Mutating a nanobody against an SRPBCC domain protein

The target is an SRPBCC domain-containing protein from Gammaproteobacteria: MPSLNKPTLLLFALLCLNPVSANARVLEQSAAGFVIEIAAEADQPVAASYQQFLRVGEWWDGQHSWFGNADNFYIEPRAGGCFCEVDGDQQVQHMRVVYVEPNKEIRMLGGLGPLQMMAVHGAMSWTFTSGQDGQTLILHRYAVSGYHKDGLDKLAAIVDQVQSAQVERLVHRLANTSLKQADQ

The starting binder is a 125-residue nanobody: EVQLVESGGGLVEAGGSLRLSCVASGLTFSRRPMAWFRQVPGQEREFVSHISADGSYTYYADSVKGRFTISRDNAKNAMYLQMNELKPDDTAVYYCAAGRYSWALPVLSDEYSFWGQGTQVTVSS

This is the structural model for those sequences.
Amino acid sequence: MPSLNKPTLLLFALLCLNPVSANARVLEQSAAGFVIEIAAEADQPVAASYQQFLRVGEWWDGQHSWFGNADNFYIEPRAGGCFCEVDGDQQVQHMRVVYVEPNKEIRMLGGLGPLQMMAVHGAMSWTFTSGQDGQTLILHRYAVSGYHKDGLDKLAAIVDQVQSAQVERLVHRLANTSLKQADQ
Amino acid sequence: EVQLVESGGGLVEAGGSLRLSCVASGLTFSRRPMAWFRQVPGQEREFVSHISADGSYTYYADSVKGRFTISRDNAKNAMYLQMNELKPDDTAVYYCAAGRYSWALPVLSDEYSFWGQGTQVTVSS
Repeated sequence: MPSLNKPTLLLFALLCLNPVSANARVLEQSAAGFVIEIAAEADQPVAASYQQFLRVGEWWDGQHSWFGNADNFYIEPRAGGCFCEVDGDQQVQHMRVVYVEPNKEIRMLGGLGPLQMMAVHGAMSWTFTSGQDGQTLILHRYAVSGYHKDGLDKLAAIVDQVQSAQVERLVHRLANTSLKQADQ
Repeated sequence: EVQLVESGGGLVEAGGSLRLSCVASGLTFSRRPMAWFRQVPGQEREFVSHISADGSYTYYADSVKGRFTISRDNAKNAMYLQMNELKPDDTAVYYCAAGRYSWALPVLSDEYSFWGQGTQVTVSS
């Protein structure tokens, strides 16, 4: 078995190094709001990573939903489009898409999920850039501002944790597709 | 009609243990995140613990981490709180709560639409 041509061992080592976790951080927080940023690497080119991001129902955790099923989620990648969840007659717009540069960036406004019922504004971005090895560098930011009687800073860590879990699911999905293709 | 019924409260000496139960009816229990809150008279309700609808996510207040364990049995429509190493500061009425949607922000009481009547826990020194 050639040492350089032990692709199973190399692929397992690359998988462990590349898609281990998103690097998440609360950049700012106060009673009036917070900013989180999550950086991750995905083992796919930007075009594939962006298209998989848009198929949100394939990777979003249904436990972080209003209606309990990830298949209910969709993204319309256009200004004025919806990041929405629909189950029969029940529907929610989680965020409004306000900017799209295909394969590069999508921006959304709103209070995602439970934040929607609060007196807050939110601004979210997802950026996709090529790394030197043909992978995708994903940067996810979410800024929330407004009012809550107990202060918005108490929510920052929970929102960071939930958003980090979603980014990890996207990265894991992309890494599994890469490993499957490499093993064939 | 939705009902959440707590049981298992009582008097216990400091350092002791209690197990609270909450049995739900009138809702689809397996689709609801669940929580425990507690209240001392004259104070606001305090978050204790939260468990997601399928049990895969749990959250604890800092004051109870490592001592309390939340669990659920969706086949029995029941949620539990195992309370170990009890302290006098744990004395309160403990409430079972259920979310309106499949997800609720754990620490916020306004995220829970259904509440039990409460069970008294008293920890003596």

Numbering is sequential along each chain, with no antibody scheme applied. All the structures and effects reported here are computed rather than measured.

The site spans the target's loop from W60 to G68 and helical stretches around P114 and from K154 to V162. The binder's CDR2 meets target D61, Q63, H64 and Q161, while CDR3 runs from target W66 across P114 to L155 and I158. Each mutant is compared with the template, the best design so far, which is initially the starting nanobody.

1. We make Y101K in CDR3, and the predicted outcome is a decline in binding. The tyrosine lies against target W66, whereas the lysine mutant has no dependable docked position. A flexible chain may be a poor substitute for a flat group beside that indole.

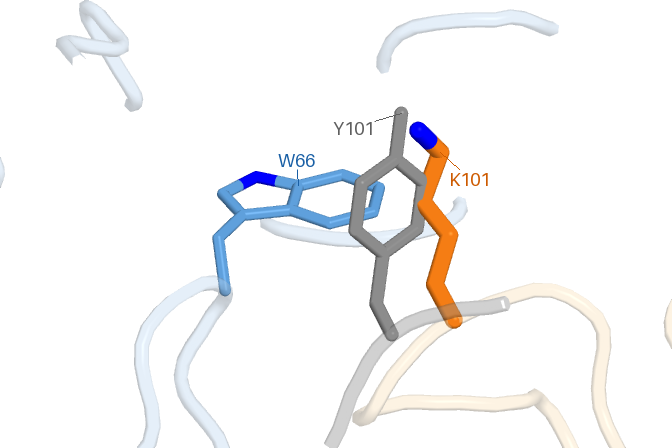
Y101K beside target W66, with the old side chain in gray, the new one in orange and target residues in blue. Throughout, dashed lines are the polar contacts of just the one model drawn; only those that persist from model to model count as bonds in the text.

2. Introduce Y59L in CDR2 and predicted binding falls. The tyrosine rests on target Q161, and with leucine the complex becomes uncertain. The shorter, branched side chain probably covers this helix face less well.

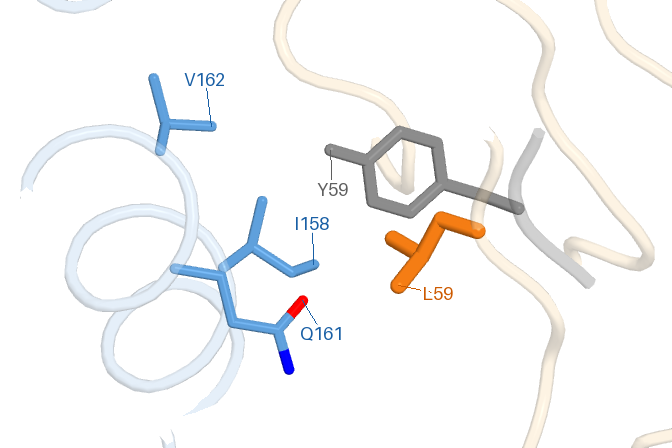
Y59L with target I158, Q161 and V162.

3. Bearing A53H, the binder is expected to bind less strongly. This CDR2 alanine just grazes target Q63, and the histidine mutant cannot be placed reliably. There may be little room for a ring so near the target loop.

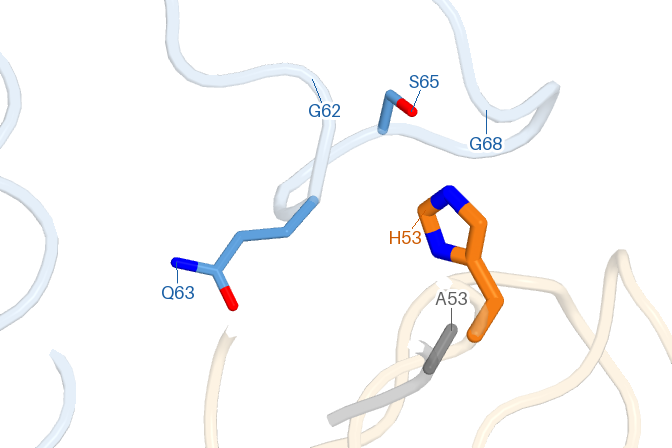
A53H with target G62, Q63, S65 and G68.

4. Versus the template, S56N+L108I+E111K is probably the weaker binder. Binder L108 sits against target L155, while S56 brushes target Q63 and E111 brushes target P114 and M118. No clear binding mode remains, and we cannot separate the reshaped leucine from the charge reversal or the asparagine.

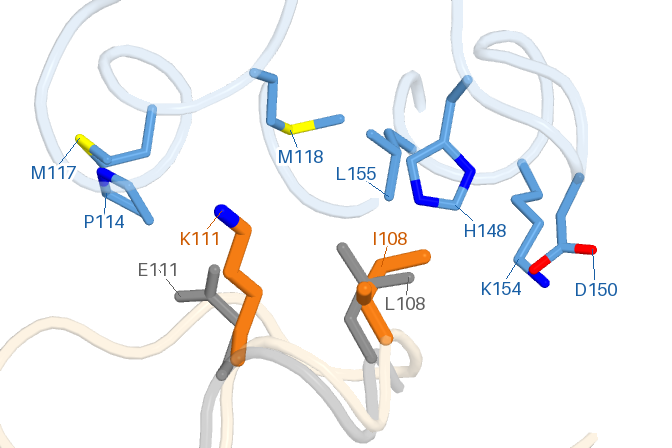
L108I and E111K near target P114, M118, K154 and L155.

5. Next is Y57F in CDR2, and the computed outcome is an improvement. The tyrosine hydrogen-bonds to target D61 and leans on H64. Phenylalanine gives up that bond, keeps H64 and adds target I158, Q161 and V162, while binder Y101 picks up target M117. Losing the hydroxyl apparently lets the ring settle against the largely nonpolar helix face. This mutant becomes the template.

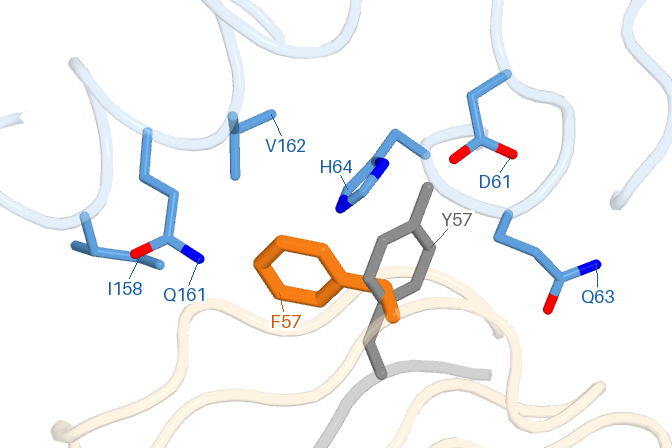
Y57F among target D61, H64, I158, Q161 and V162.

6. Put in Y59K and you get a large drop in predicted binding. In this template the tyrosine covers target I158 as well as Q161, and lysine leaves the docking unresolved. Since leucine also falls short, the broad ring seems to be what counts.

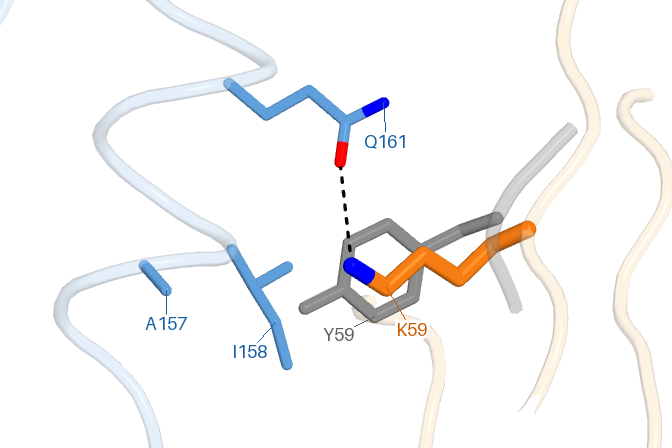
Y59K with target A157, I158 and Q161.

7. With S102I+W103S+D110N, the binder is predicted to hold the target less tightly. Binder S102 hydrogen-bonds to the backbone of target S65 and W66, W103 nestles among target H64, S65, H94, L112, G113 and P114, and D110 forms a salt bridge with target K149. The mutant has no convincing fit. Removing the indole is an obvious suspect, but the mutations are confounded.

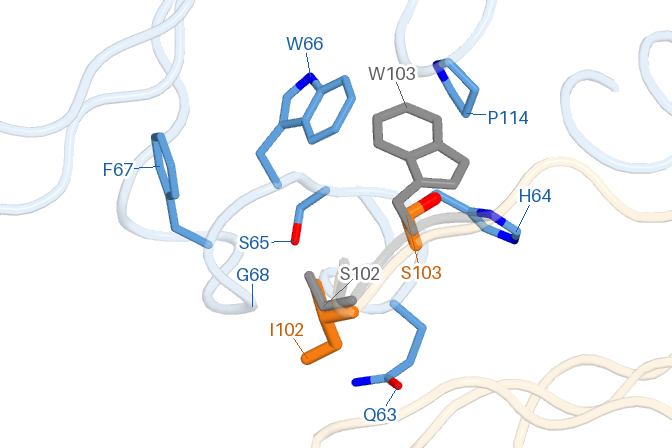
W103S and S102I near target H64, S65, W66 and P114.

8. Against the template, W103Y is probably a far weaker binder. Tryptophan bridges the target's H64 loop and its L112 to P114 segment, and with tyrosine no trustworthy complex emerges. This mutation stands alone, so aromatic character is evidently insufficient and the indole's size and shape probably matter.

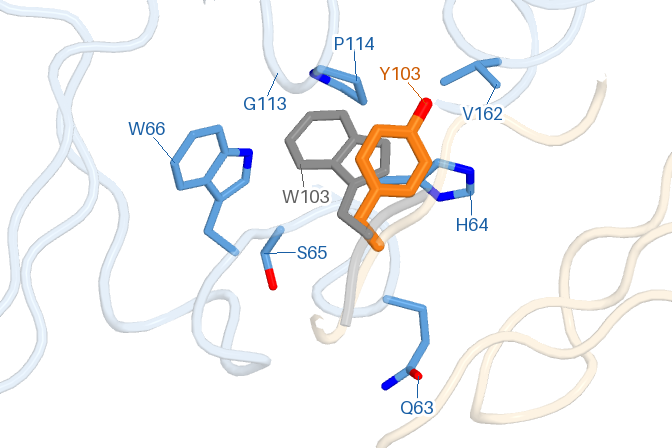
W103Y with target H64, S65, G113 and P114.

9. We try F57T+Y59G+L105Y, and predicted binding declines steeply. Both CDR2 rings lying over target I158 and Q161 are removed, and the leucine touching target P114 and M118 becomes bulkier. The binder's placement is now doubtful. Lost packing and crowding are both plausible causes.

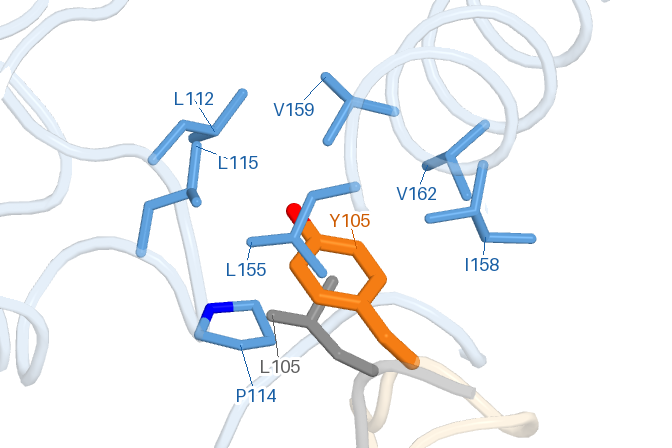
L105Y among target P114, L115, L155 and I158.

10. Introduce F57I and modelled binding weakens. Phenylalanine spans target H64, I158, Q161 and V162, whereas the isoleucine mutant finds no definite seat. Both residues are hydrophobic, so the ring's reach and flatness probably make the difference.

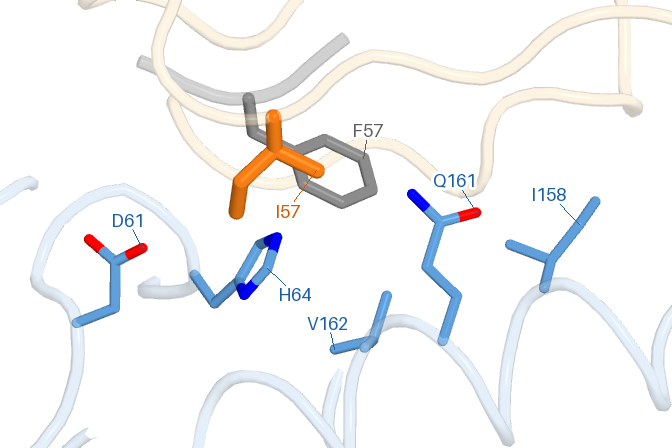
F57I with target H64, I158, Q161 and V162.

11. Carrying F57R+S102P+E111R, the binder is expected to bind less strongly. Arginine replaces the ring next to target I158 and V162, proline replaces the serine bonded to the backbone of target S65 and W66, and the charge near target M118 reverses. The resulting arrangement is too uncertain to read, and any of these could be responsible.

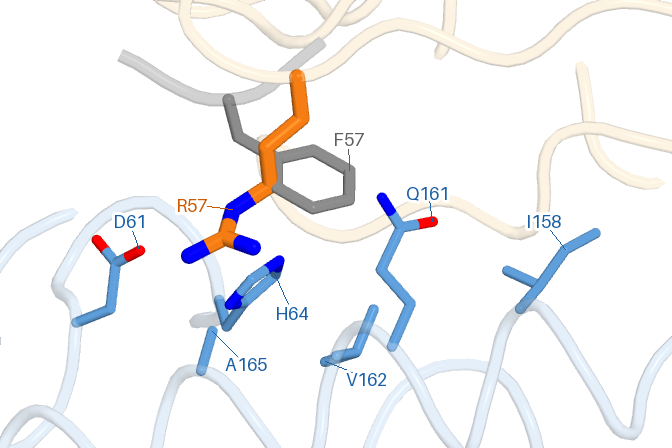
F57R near target D61, H64, I158 and V162.

12. Relative to the template, S56Y is probably the weaker binder. The serine skims target Q63, but tyrosine makes no lasting contact, and binder A53 loses its backbone hydrogen bond to Q63. The added bulk may disturb the CDR2 turn while offering nothing in return.

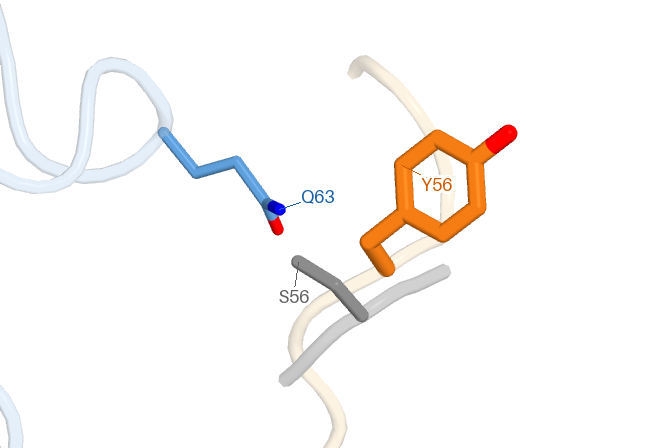
S56Y beside target Q63.

13. The next mutation is S102L, and the predicted outcome is a large improvement. Serine's hydrogen bonds to the backbone of target S65 and W66 give way to glancing contacts with target G62, Q63, S65, W66 and G68. These hardly explain so large a gain, though leucine may shield the loop surface or alter how CDR3 sits. We carry it forward in the template.

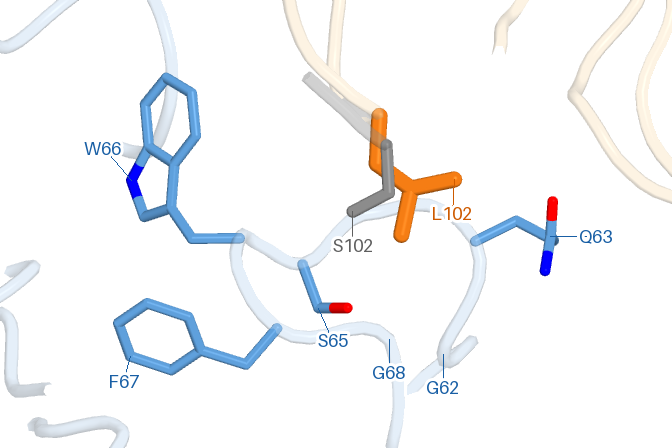
S102L along target G62, Q63, S65, W66 and G68.

14. Make A53L+V107Q+L108Q and you get a sharp decline in predicted binding. In the template, binder A53 makes its backbone bond to target Q63, V107 lightly touches target K154 and L155, and L108 lies against those residues and H148. The mutant cannot be docked with any assurance. Polar amides may suit the L155 patch poorly, but crowding at binder position 53 could also contribute.

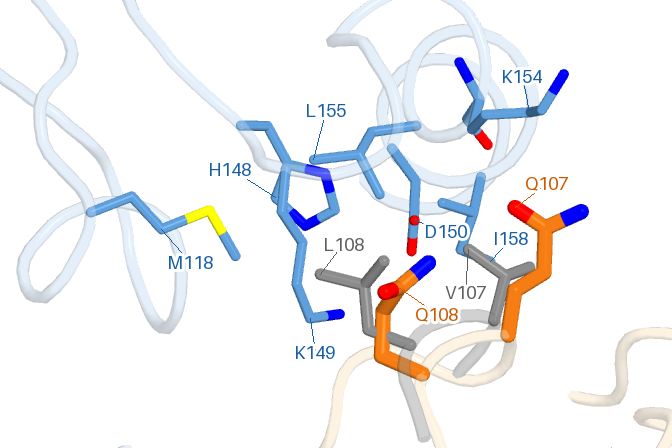
L108Q and V107Q near target H148, K154, L155 and I158.

15. Bearing Y101R+A104G+V107I, the binder is predicted to bind more strongly. Arginine keeps the tyrosine's contacts with target W66 and M117, perhaps because its guanidinium, unlike lysine's tip, is flat. Glycine, like alanine, only grazes target P114. Isoleucine presses on target K154 and L155 where valine merely brushed them, and binder L105 gains target L115 and L155. Fuller hydrophobic packing is a reasonable explanation, though no single mutation can take the credit. All three enter the template.

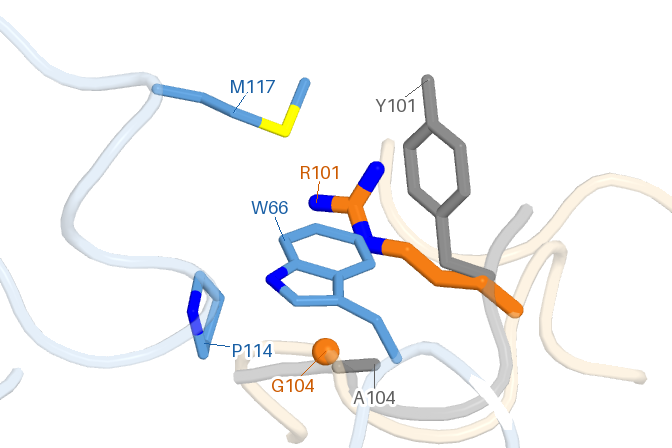
Y101R and A104G with target W66, P114 and M117.

16. Versus the template, A53S+F57S+G104F is probably much the weaker binder. Binder S53 hydrogen-bonds to target Q63, but S52 loses its contact with that glutamine and D54 its backbone bond to it. Serine at 57 retains only a faint touch on target Q161, and F104 engages target P114 no more than glycine does. Losing the ring at 57 probably contributes, given the F57I result.

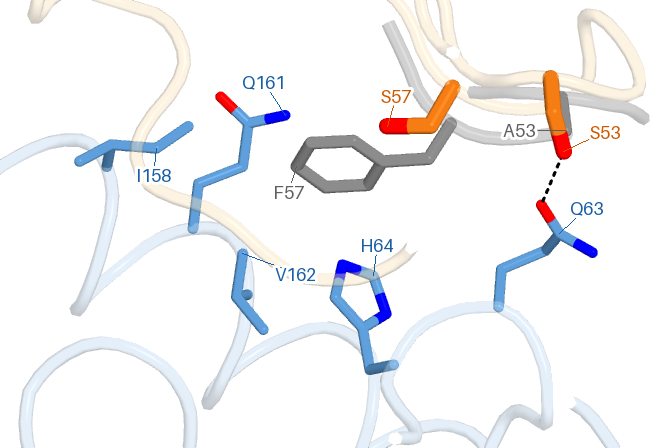
F57S and A53S with target Q63, H64, I158, Q161 and V162.

17. We make R32H in CDR1, and predicted binding is essentially unchanged. Neither side chain contacts the target consistently, which fits that result. Binder R101 loses its contact with target M117 at little apparent cost, and we keep the existing template.

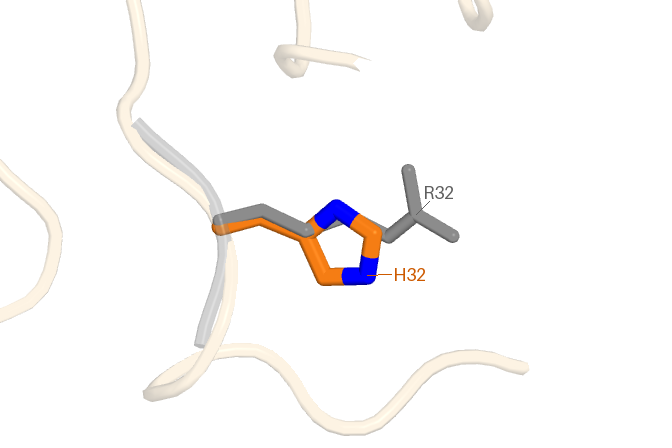
R32H, with no target residue close enough to be drawn.

18. Introduce F57Y and computed binding declines. The restored tyrosine keeps target H64 and reaches A165, but gives up I158, Q161 and V162. Binder S52 also loses target Q63, and Y59 loses target A157. This mirrors mutant 5 in a different background, supporting the idea that the hydroxyl draws the ring away from its better seat.

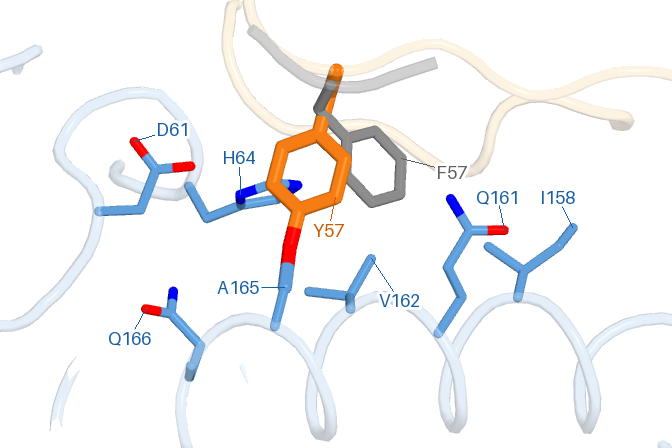
F57Y with target D61, H64, I158, V162 and A165.

The best design is mutant 15, which differs from the start by Y57F+Y101R+S102L+A104G+V107I. It is predicted to bind far better than the starting nanobody, and its interface is modelled with confidence.

Its sequence is: EVQLVESGGGLVEAGGSLRLSCVASGLTFSRRPMAWFRQVPGQEREFVSHISADGSFTYYADSVKGRFTISRDNAKNAMYLQMNELKPDDTAVYYCAAGRRLWGLPILSDEYSFWGQGTQVTVSS

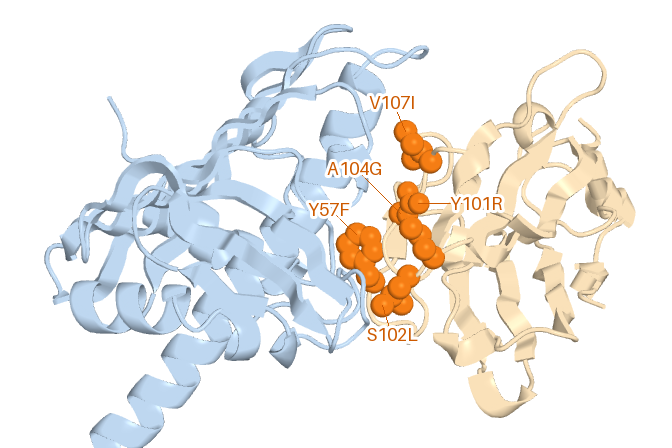
The final complex, with the target in pale blue, the binder in pale orange and side chains that differ from the start as orange spheres.

For this target, the predictions favor an interface carried by well-fitted aromatic side chains. Binder position 103 wants tryptophan between the target's H64 loop and P114. Position 57 wants phenylalanine against target H64, I158, Q161 and V162, even at the price of a hydrogen bond, and position 59 wants tyrosine over target A157, I158 and Q161.

In CDR3, leucine is strongly favored over serine at 102, where it ends up against target Q63. Position 101 accommodates tyrosine or arginine beside target W66. Binder L105, P106, I107 and L108 give nonpolar cover to the target's P114, L115, L155 and I158 surface, although the evidence here comes from contacts and combined mutants. The CDR2 turn seems best kept compact, preserving the backbone bonds from binder A53 and D54 to target Q63.

The predictions argue against a smaller residue at 103, tyrosine or isoleucine at 57, leucine or lysine at 59, lysine at 101, and bulk at 53 or 56. Polar residues at 107 and 108 are also suspect, though they are never tested alone.